Q: The target is the PID domain of rat DCC-interacting protein 13-beta: SLLQQMFIVRFLGSMAVKTDSTTEVIYEAMRQVLAARAIHNIFRTTESHLMVTSQTLRLIDPQTQVSRACFELTSVTQFAAHQENKRLVGFVIRVPESTGEESLSTYIFESNSEGEKICYAINLGKEIIEVQKDPEALARLMLSVPLTND

The starting binder is a nanobody: EVQLVESGGGVVQPGGSLRLSCAASGFAVSTVNMYWYRQAAGIERELIASIFKDGSTGYVDSVKGRFTISRDNSENTMYLQMNSLRAEDTGLYYCTARVPHITDKGEFVYQQYWGQGTLVTVSS

The two are predicted to dock like this:
């Protein structure tokens, strides 16, 4: 993988959504997940290490190092962080169903005030994928670029 | 409002030089990764050069050593210096960036923008 950036996140909730045409579904999911947690007095969170690569988003149990979830980065169709509450970040996953339909789910996380950094990492990964449409050009280009942190 | 405007294209003989500019408005060029693409007639748009937020750069083999990507933060402009031009460099040149925005709902997001392109013709 050409990109590896790791963040500490805590899962807040997910919900099925009907569209991924805008990031507004993420804002609404943030509102609904937080409201549901408050209404039901759910304060417990599950911590994961979020590993962002040029291929995947992976949620790793920090104690066992077992992957809890792994999403293809190309399946992440929207992502956003909350401007004022920089802990909040979310993304939409598009998953093919066996019926030939696709399902859309929004996943909402709390971070260590790194929501915008997580969005930057996802964006960089998607930019790398975009250039991978020409694999020979991409391979040559990436050989010449020093990647930050490892 | 975000805009990217390319300029500097023209007709040049093989072996000649051109400098393309990509003037940005609505965001600072130093805050995002930016790219040059080119499109020859009948061919899909291809990446040729990259400049990353940290200032590092990259090139595809066909232009490496001949083209230099750079930016001037005070002018908010990205450049492509094209030397030793060849007939196969003929095409429409575009700049692009994915730019962070704050939506009216208060979300931090990225959106991709393209310029309209500037034409480079290399002919003897």
């Amino acid at each position: 993988s050409l990109l590896q950036q790791m963040f500490i996140v805590r899962f807040l909730g997910s919900m099925a959504v009907k569209t991924d045409s805008t990031t507004e579904v993420i804002y609404e999911a943030m509102r609904q997940v937080l409201a549901a947690r408050a209404i039901h007095n759910i304060f417990r969170t599950t911590e994961s290490h979020l590993m962002v690569t040029s291929q995947t988003l992976r949620l790793i149990d920090p104690q066992t190092q077992v992957s809890r979830a792994c999403f293809e980065l190309t399946s992440v169709t929207q992502f956003a962080a909350h401007q004022e509450n920089k802990r909040l970040v979310g993304f939409v996953i598009r998953v093919p169903e066996s019926t030939g339909e696709e399902s859309l789910s929004t996943y909402i996380f709390e971070s260590n005030s790194e929501g915008e950094k997580i969005c930057y990492a996802i964006n960089l990964g998607k930019e790398i994928i975009e250039v991978q449409k020409d694999p020979e050009a991409l391979a040559r280009l990436m050989l010449s670029v020093p990647l930050t942190n490892d | 409002e975000v805009q990217l405007v390319e300029s500097g294209g023209g007709v040049v003989q093989p072996g000649g030089s051109l400098r393309l500019s990509c003037a940005a408005s609505g965001f600072a060029v130093s805050t995002v990764n930016m790219y040059w693409y080119r499109q020859a007639a009948g061919i899909e748009r291809e990446l040729i050069a990259s400049i990353f937020k940290d200032g590092s750069t990259g090139y595809v083999d066909s232009v490496k050593g001949r083209f230099t990507i750079s930016r001037d933060n005070s002018e908010n402009t990205m450049y492509l210096q094209m030397n030793s031009l060849r007939a196969e460099d003929t095409g429409l040149y575009y700049c692009t960036a994915r730019v962070p925005h704050i939506t009216d709902k208060g979300e931090f997001v990225y959106q991709q923008y393209w310029g309209q392109g500037t034409l480079v013709t290399v002919s003897s």

Where do they meet?

A: The binder's CDR3 loop lies along a target strand at Phe79 to Ala81, between helices bearing Thr23 and Tyr27 on one side and Cys119, Tyr120 and Asn123 on the other. Numbering is sequential along each chain, not an antibody scheme. Every structure and binding verdict here is computed rather than measured.

Q: Does Phe108Asn in the binder weaken binding?

A: No, predicted binding looks unaffected. This CDR3 position keeps its backbone hydrogen bond to target Ala81 but loses the ring's packing against Ala81, Glu116 and Cys119. The binder shifts and forms other contacts, which may compensate. The start remains the incumbent, the best design so far, on which each candidate is built.

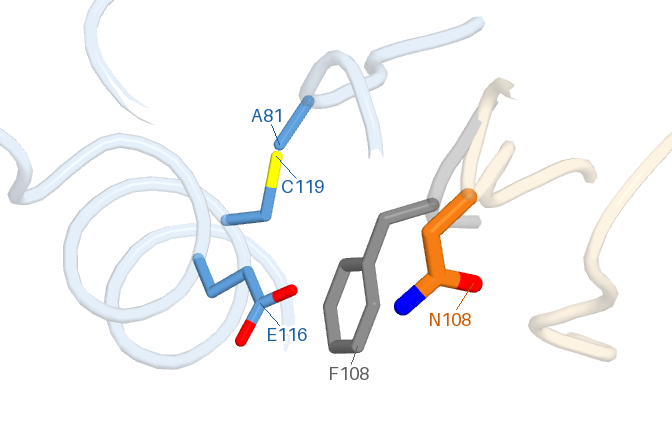
Phe108Asn beside target Ala81, Glu116 and Cys119, with the old side chain gray, the new one orange and target residues blue. Here and below, any dashes link polar atoms that lie close in one sampled model; the text follows the consensus of the predictions, so the two can differ.

Q: Does Phe108Met + Val109Tyr make a better binder?

A: No, a worse one is predicted. Met108 lacks the contact with target Cys119, while the bulkier Tyr109 adds target Tyr27. The binder moves, and its Arg98 and Ile102 lose their packing. Neither change can be blamed alone.

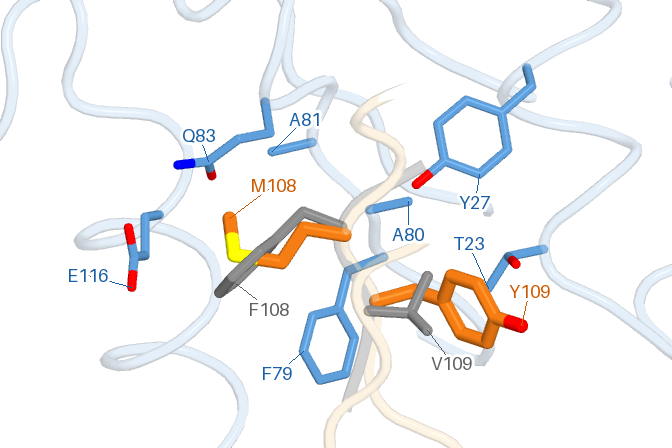
Phe108Met + Val109Tyr near target Thr23, Tyr27, Ala80, Ala81 and Glu116.

Q: Consider Phe108Ser. Does it raise, lower or preserve binding?

A: It sharply lowers predicted binding, and the binder cannot be placed reliably. Losing the ring is an incomplete explanation, since asparagine is tolerated here.

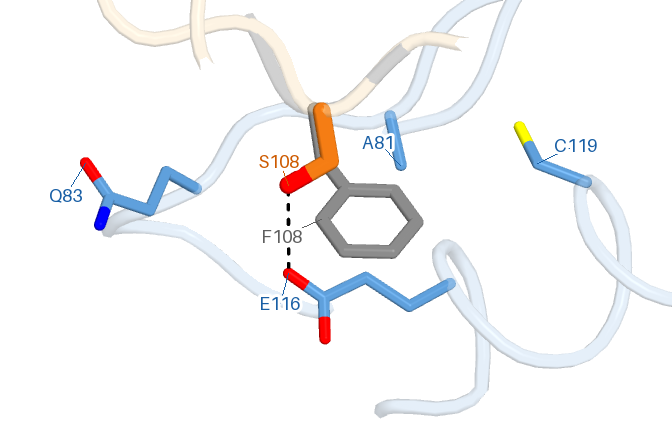
Phe108Ser with target Ala81, Gln83, Glu116 and Cys119.

Q: Does Lys105Ser + Glu107Leu + Phe108Leu weaken or strengthen the grip?

A: Neither, the modelled grip is essentially unchanged. In CDR3, Ser105 hydrogen-bonds to target Glu24. Leu107 trades glutamate's hydrogen bonds for added packing against target Ile26, Met30 and His82, while Leu108 packs against only target Glu116. Gains and losses may cancel.

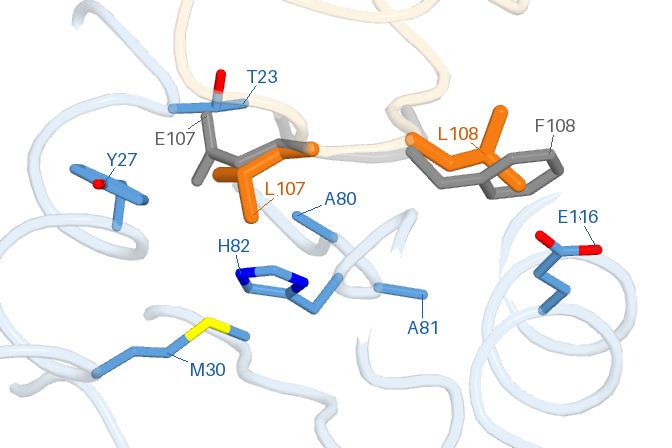
Glu107Leu + Phe108Leu among target Thr23, Tyr27, Met30, His82 and Glu116.

Q: Does Lys105Ser alone weaken binding?

A: Yes, it is predicted to. Serine still touches target Tyr27 and replaces packing against Glu24 with a hydrogen bond, but binder Asn33 and Arg98 lose hold of target Glu127. Removing a positive charge near an acidic residue may also cost something.

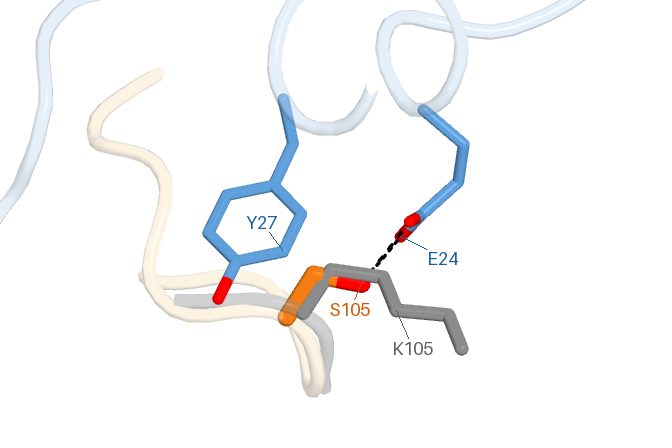
Lys105Ser beside target Glu24 and Tyr27.

Q: Does Lys105Met + Glu107Tyr improve the binder?

A: No, it is predicted to be no different. Methionine rests against target Glu24 and Tyr27 as lysine does. Tyr107 covers much the same surface as glutamate and hydrogen-bonds to the backbone of target Thr23 and Glu24. The start is still the incumbent.

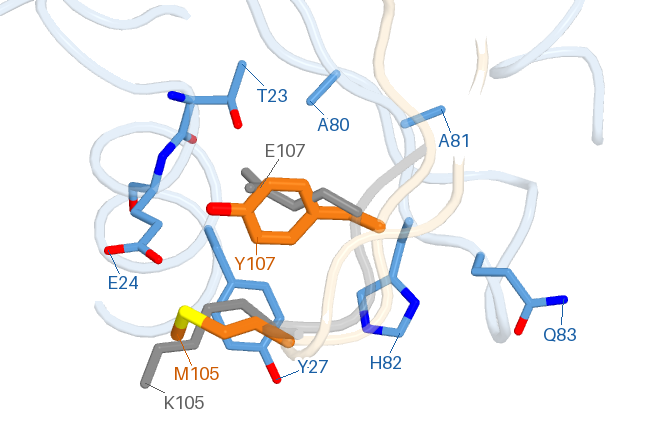
Lys105Met + Glu107Tyr near target Thr23, Glu24, Tyr27 and Ala80.

Q: Consider Lys105Ser + Tyr110Ile + Gln112Lys. Does binding rise, fall or hold?

A: Predicted binding rises greatly, and this candidate becomes the incumbent. In CDR3, Ile110 meets the same target residues as tyrosine: Phe79, Cys119, Tyr120 and Asn123. A compact branched side chain may suit that largely hydrophobic patch. Lys112 forms a salt bridge with target Glu130, where glutamine has no lasting contact. Since Lys105Ser alone does worse, the gain probably comes from one or both of the other changes.

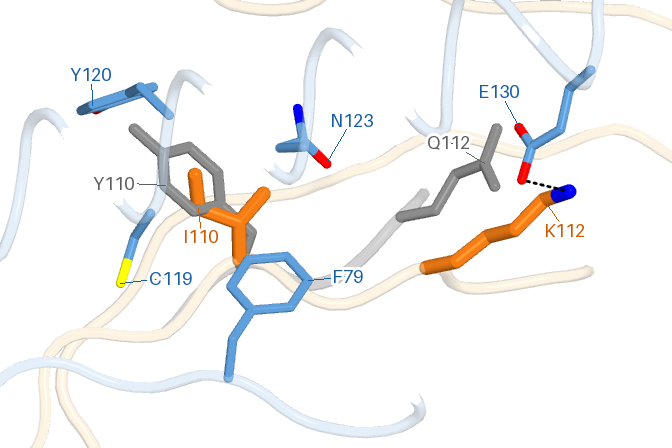
Tyr110Ile + Gln112Lys with target Phe79, Cys119, Tyr120, Asn123 and Glu130.

Q: Does Lys53Thr + Glu107Leu loosen or tighten the grip?

A: It tightens the predicted grip slightly, and both changes are carried forward. Position 53, in CDR2, makes no stable contact either way. Leu107 gives up hydrogen bonds but reaches target Met30 and removes a negative charge near target Glu24. That plausibly helps, though the change is not isolated.

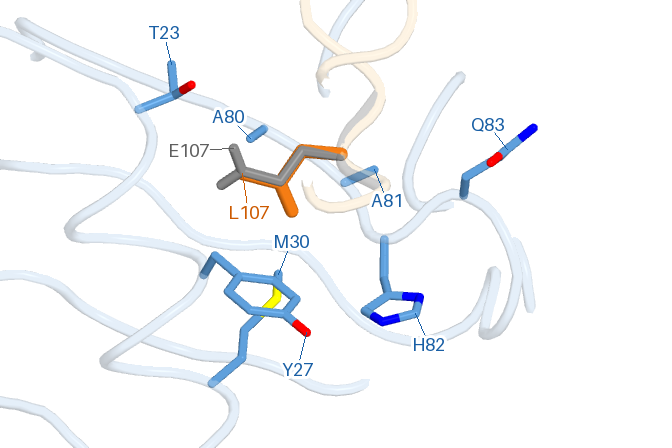
Glu107Leu among target Thr23, Tyr27, Met30 and Ala80.

Q: Does Gly58Ala weaken binding?

A: No, it strengthens predicted binding and joins the incumbent. The CDR2 glycine only grazes target Asp134, Glu136 and Arg140, whereas alanine settles against Glu136 and Ala137 on a target helix. Its methyl group probably fills a small gap and may steady the backbone.

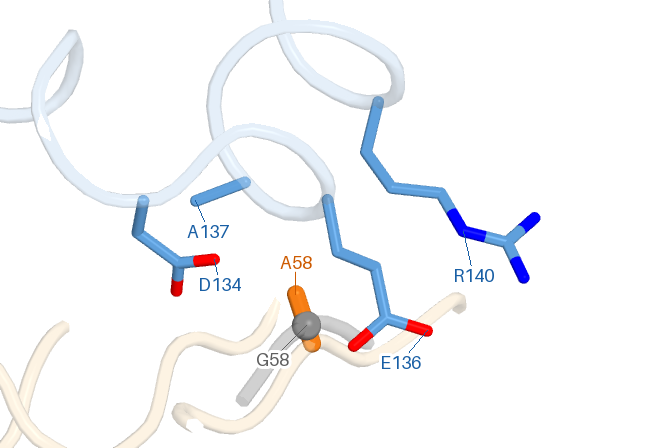
Gly58Ala beside target Asp134, Glu136, Ala137 and Arg140.

Q: Does Asp54Asn + His101Arg + Ile102Thr make a better binder?

A: No, the prediction is about the same, so the incumbent stays. Binder Thr102 adds a hydrogen bond to target Gln83, which isoleucine already touches. Asn54 in CDR2 merely brushes target Leu143 and Ser144, and binder position 101 still has no steady partner.

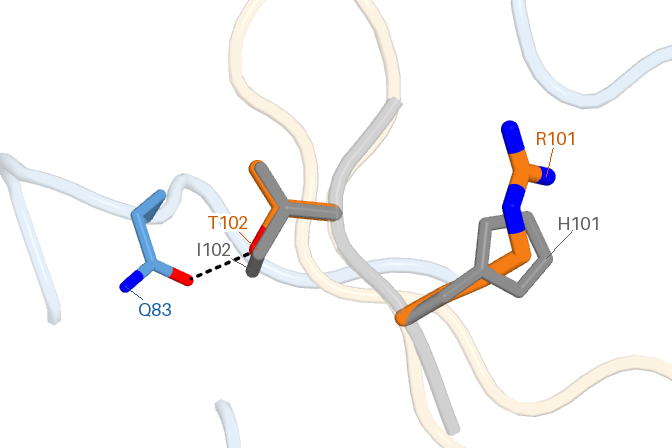
His101Arg + Ile102Thr with target Gln83.

Q: Consider Ile102Val + Ile110Leu. Is binding raised, lowered or preserved?

A: Lowered, in the prediction. Both positions keep their target partners, but binder Tyr35, Arg98 and Lys112 lose packing along the target helix from Asn123 to Glu130. Side-chain shape may affect how the loop sits, though either change could be responsible.

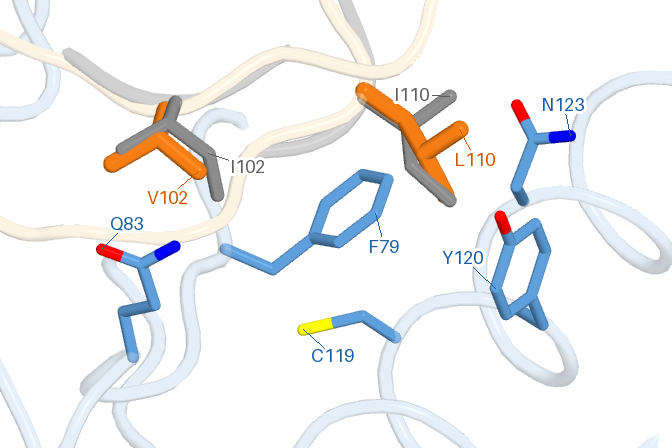
Ile102Val + Ile110Leu near target Phe79, Gln83, Cys119, Tyr120 and Asn123.

Q: Does Thr31Asp + His101Arg weaken or strengthen the grip?

A: Neither, the computed grip hardly moves. These CDR1 and CDR3 positions make no sustained target contact before or after, which probably explains why the new charges matter little.

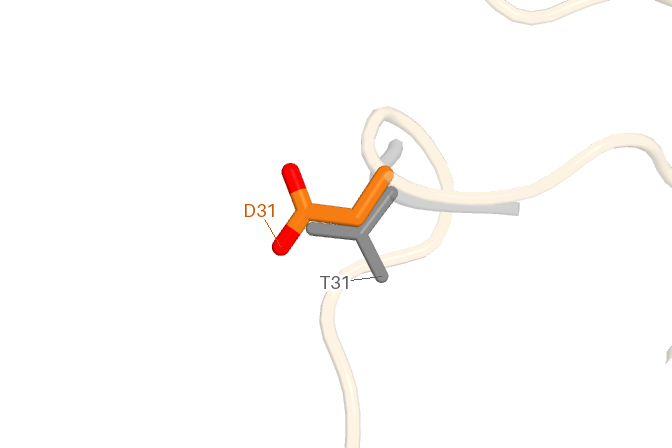
Thr31Asp, with no target residue close enough to be drawn.

Q: Does Thr57Tyr + Phe108Met weaken binding?

A: No, modelled binding looks unaffected. Tyr57 in CDR2 makes a backbone hydrogen bond to target Arg140, which threonine only skims. Met108 retains the backbone bond to target Ala81 and packing against Glu116 and Tyr120, but no longer packs against Ala81 or Cys119.

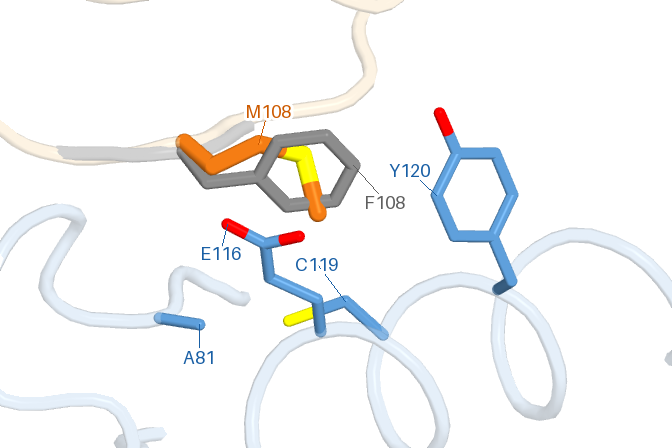
Phe108Met beside target Ala81, Glu116, Cys119 and Tyr120.

Q: Is the binder better with Ala28Thr + Ile110Tyr + Lys112Arg?

A: No, it is predicted to be worse. Thr28 in CDR1 has no steady contact. Arg112 keeps the salt bridge to target Glu130 but loses lysine's packing. Tyr110 touches the same patch as isoleucine, while binder Arg98 loses its hydrogen bond to target Asn123 and binder Phe108 leaves target Tyr120. This fits a preference for Ile110, Lys112 or both, without separating them.

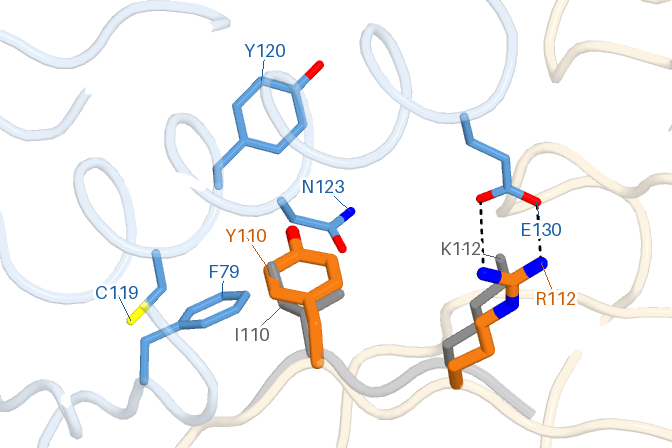
Ile110Tyr + Lys112Arg with target Phe79, Cys119, Tyr120, Asn123 and Glu130.

Q: Consider Thr57Lys + Phe108Met. Does it raise, lower or preserve binding?

A: It preserves predicted binding. Like tyrosine, binder Lys57 bonds to target Arg140 through its backbone, suggesting the side chain matters little. Met108 again gives up some of the ring's packing while staying against target Glu116 and Tyr120.

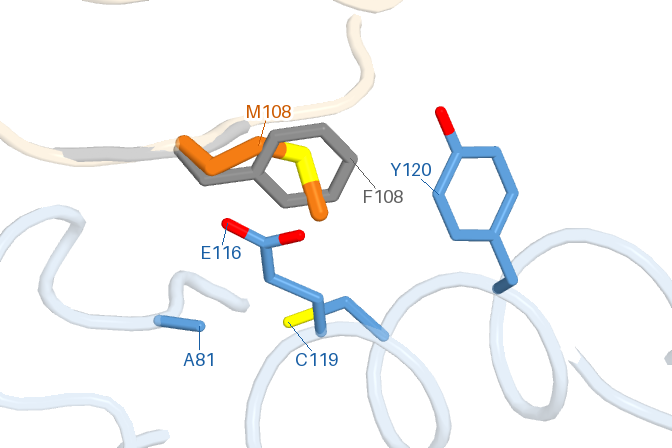
Phe108Met among target Ala81, Glu116, Cys119 and Tyr120.

Q: Does Gly106Gln loosen or tighten the grip?

A: Neither, the expected grip is essentially the same. This CDR3 position pairs with target Gln83 through a backbone hydrogen bond, which glutamine supplies too.

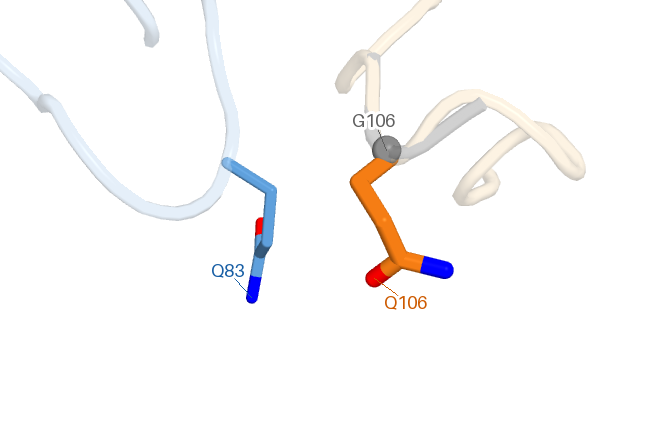
Gly106Gln beside target Gln83.

Q: Which design comes out best overall?

A: The incumbent carrying Lys53Thr + Gly58Ala + Lys105Ser + Glu107Leu + Tyr110Ile + Gln112Lys. It has a confidently modelled interface and is predicted to bind far better than the start.

Its sequence is: EVQLVESGGGVVQPGGSLRLSCAASGFAVSTVNMYWYRQAAGIERELIASIFTDGSTAYVDSVKGRFTISRDNSENTMYLQMNSLRAEDTGLYYCTARVPHITDSGLFVIQKYWGQGTLVTVSS

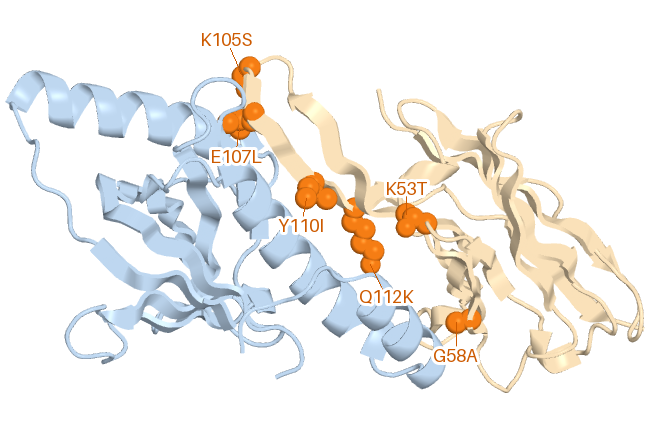
The whole final complex, with the target pale blue, the binder pale orange and side chains that differ from the start as orange spheres.

Q: What does this target want from a binder?

A: The predictions favor a CDR3 whose backbone, at 106 and 108, bonds to target Gln83 and Ala81, with hydrophobic side chains alongside. They favor Ile110 against target Phe79 and Tyr120 together with Lys112 opposite target Glu130 and, more tentatively, Leu107 near target Tyr27 and Met30. In CDR2, a small alanine at 58 against target Glu136 and Ala137 is the one gain traced to a single change.

Binder position 108 accepts phenylalanine, asparagine and, in some combinations, methionine or leucine, while 31, 57 and 101 appear permissive. The predictions argue against serine at 108, Lys105Ser on its own, methionine at 108 paired with tyrosine at 109, and the combinations that replace Ile110 with leucine or tyrosine.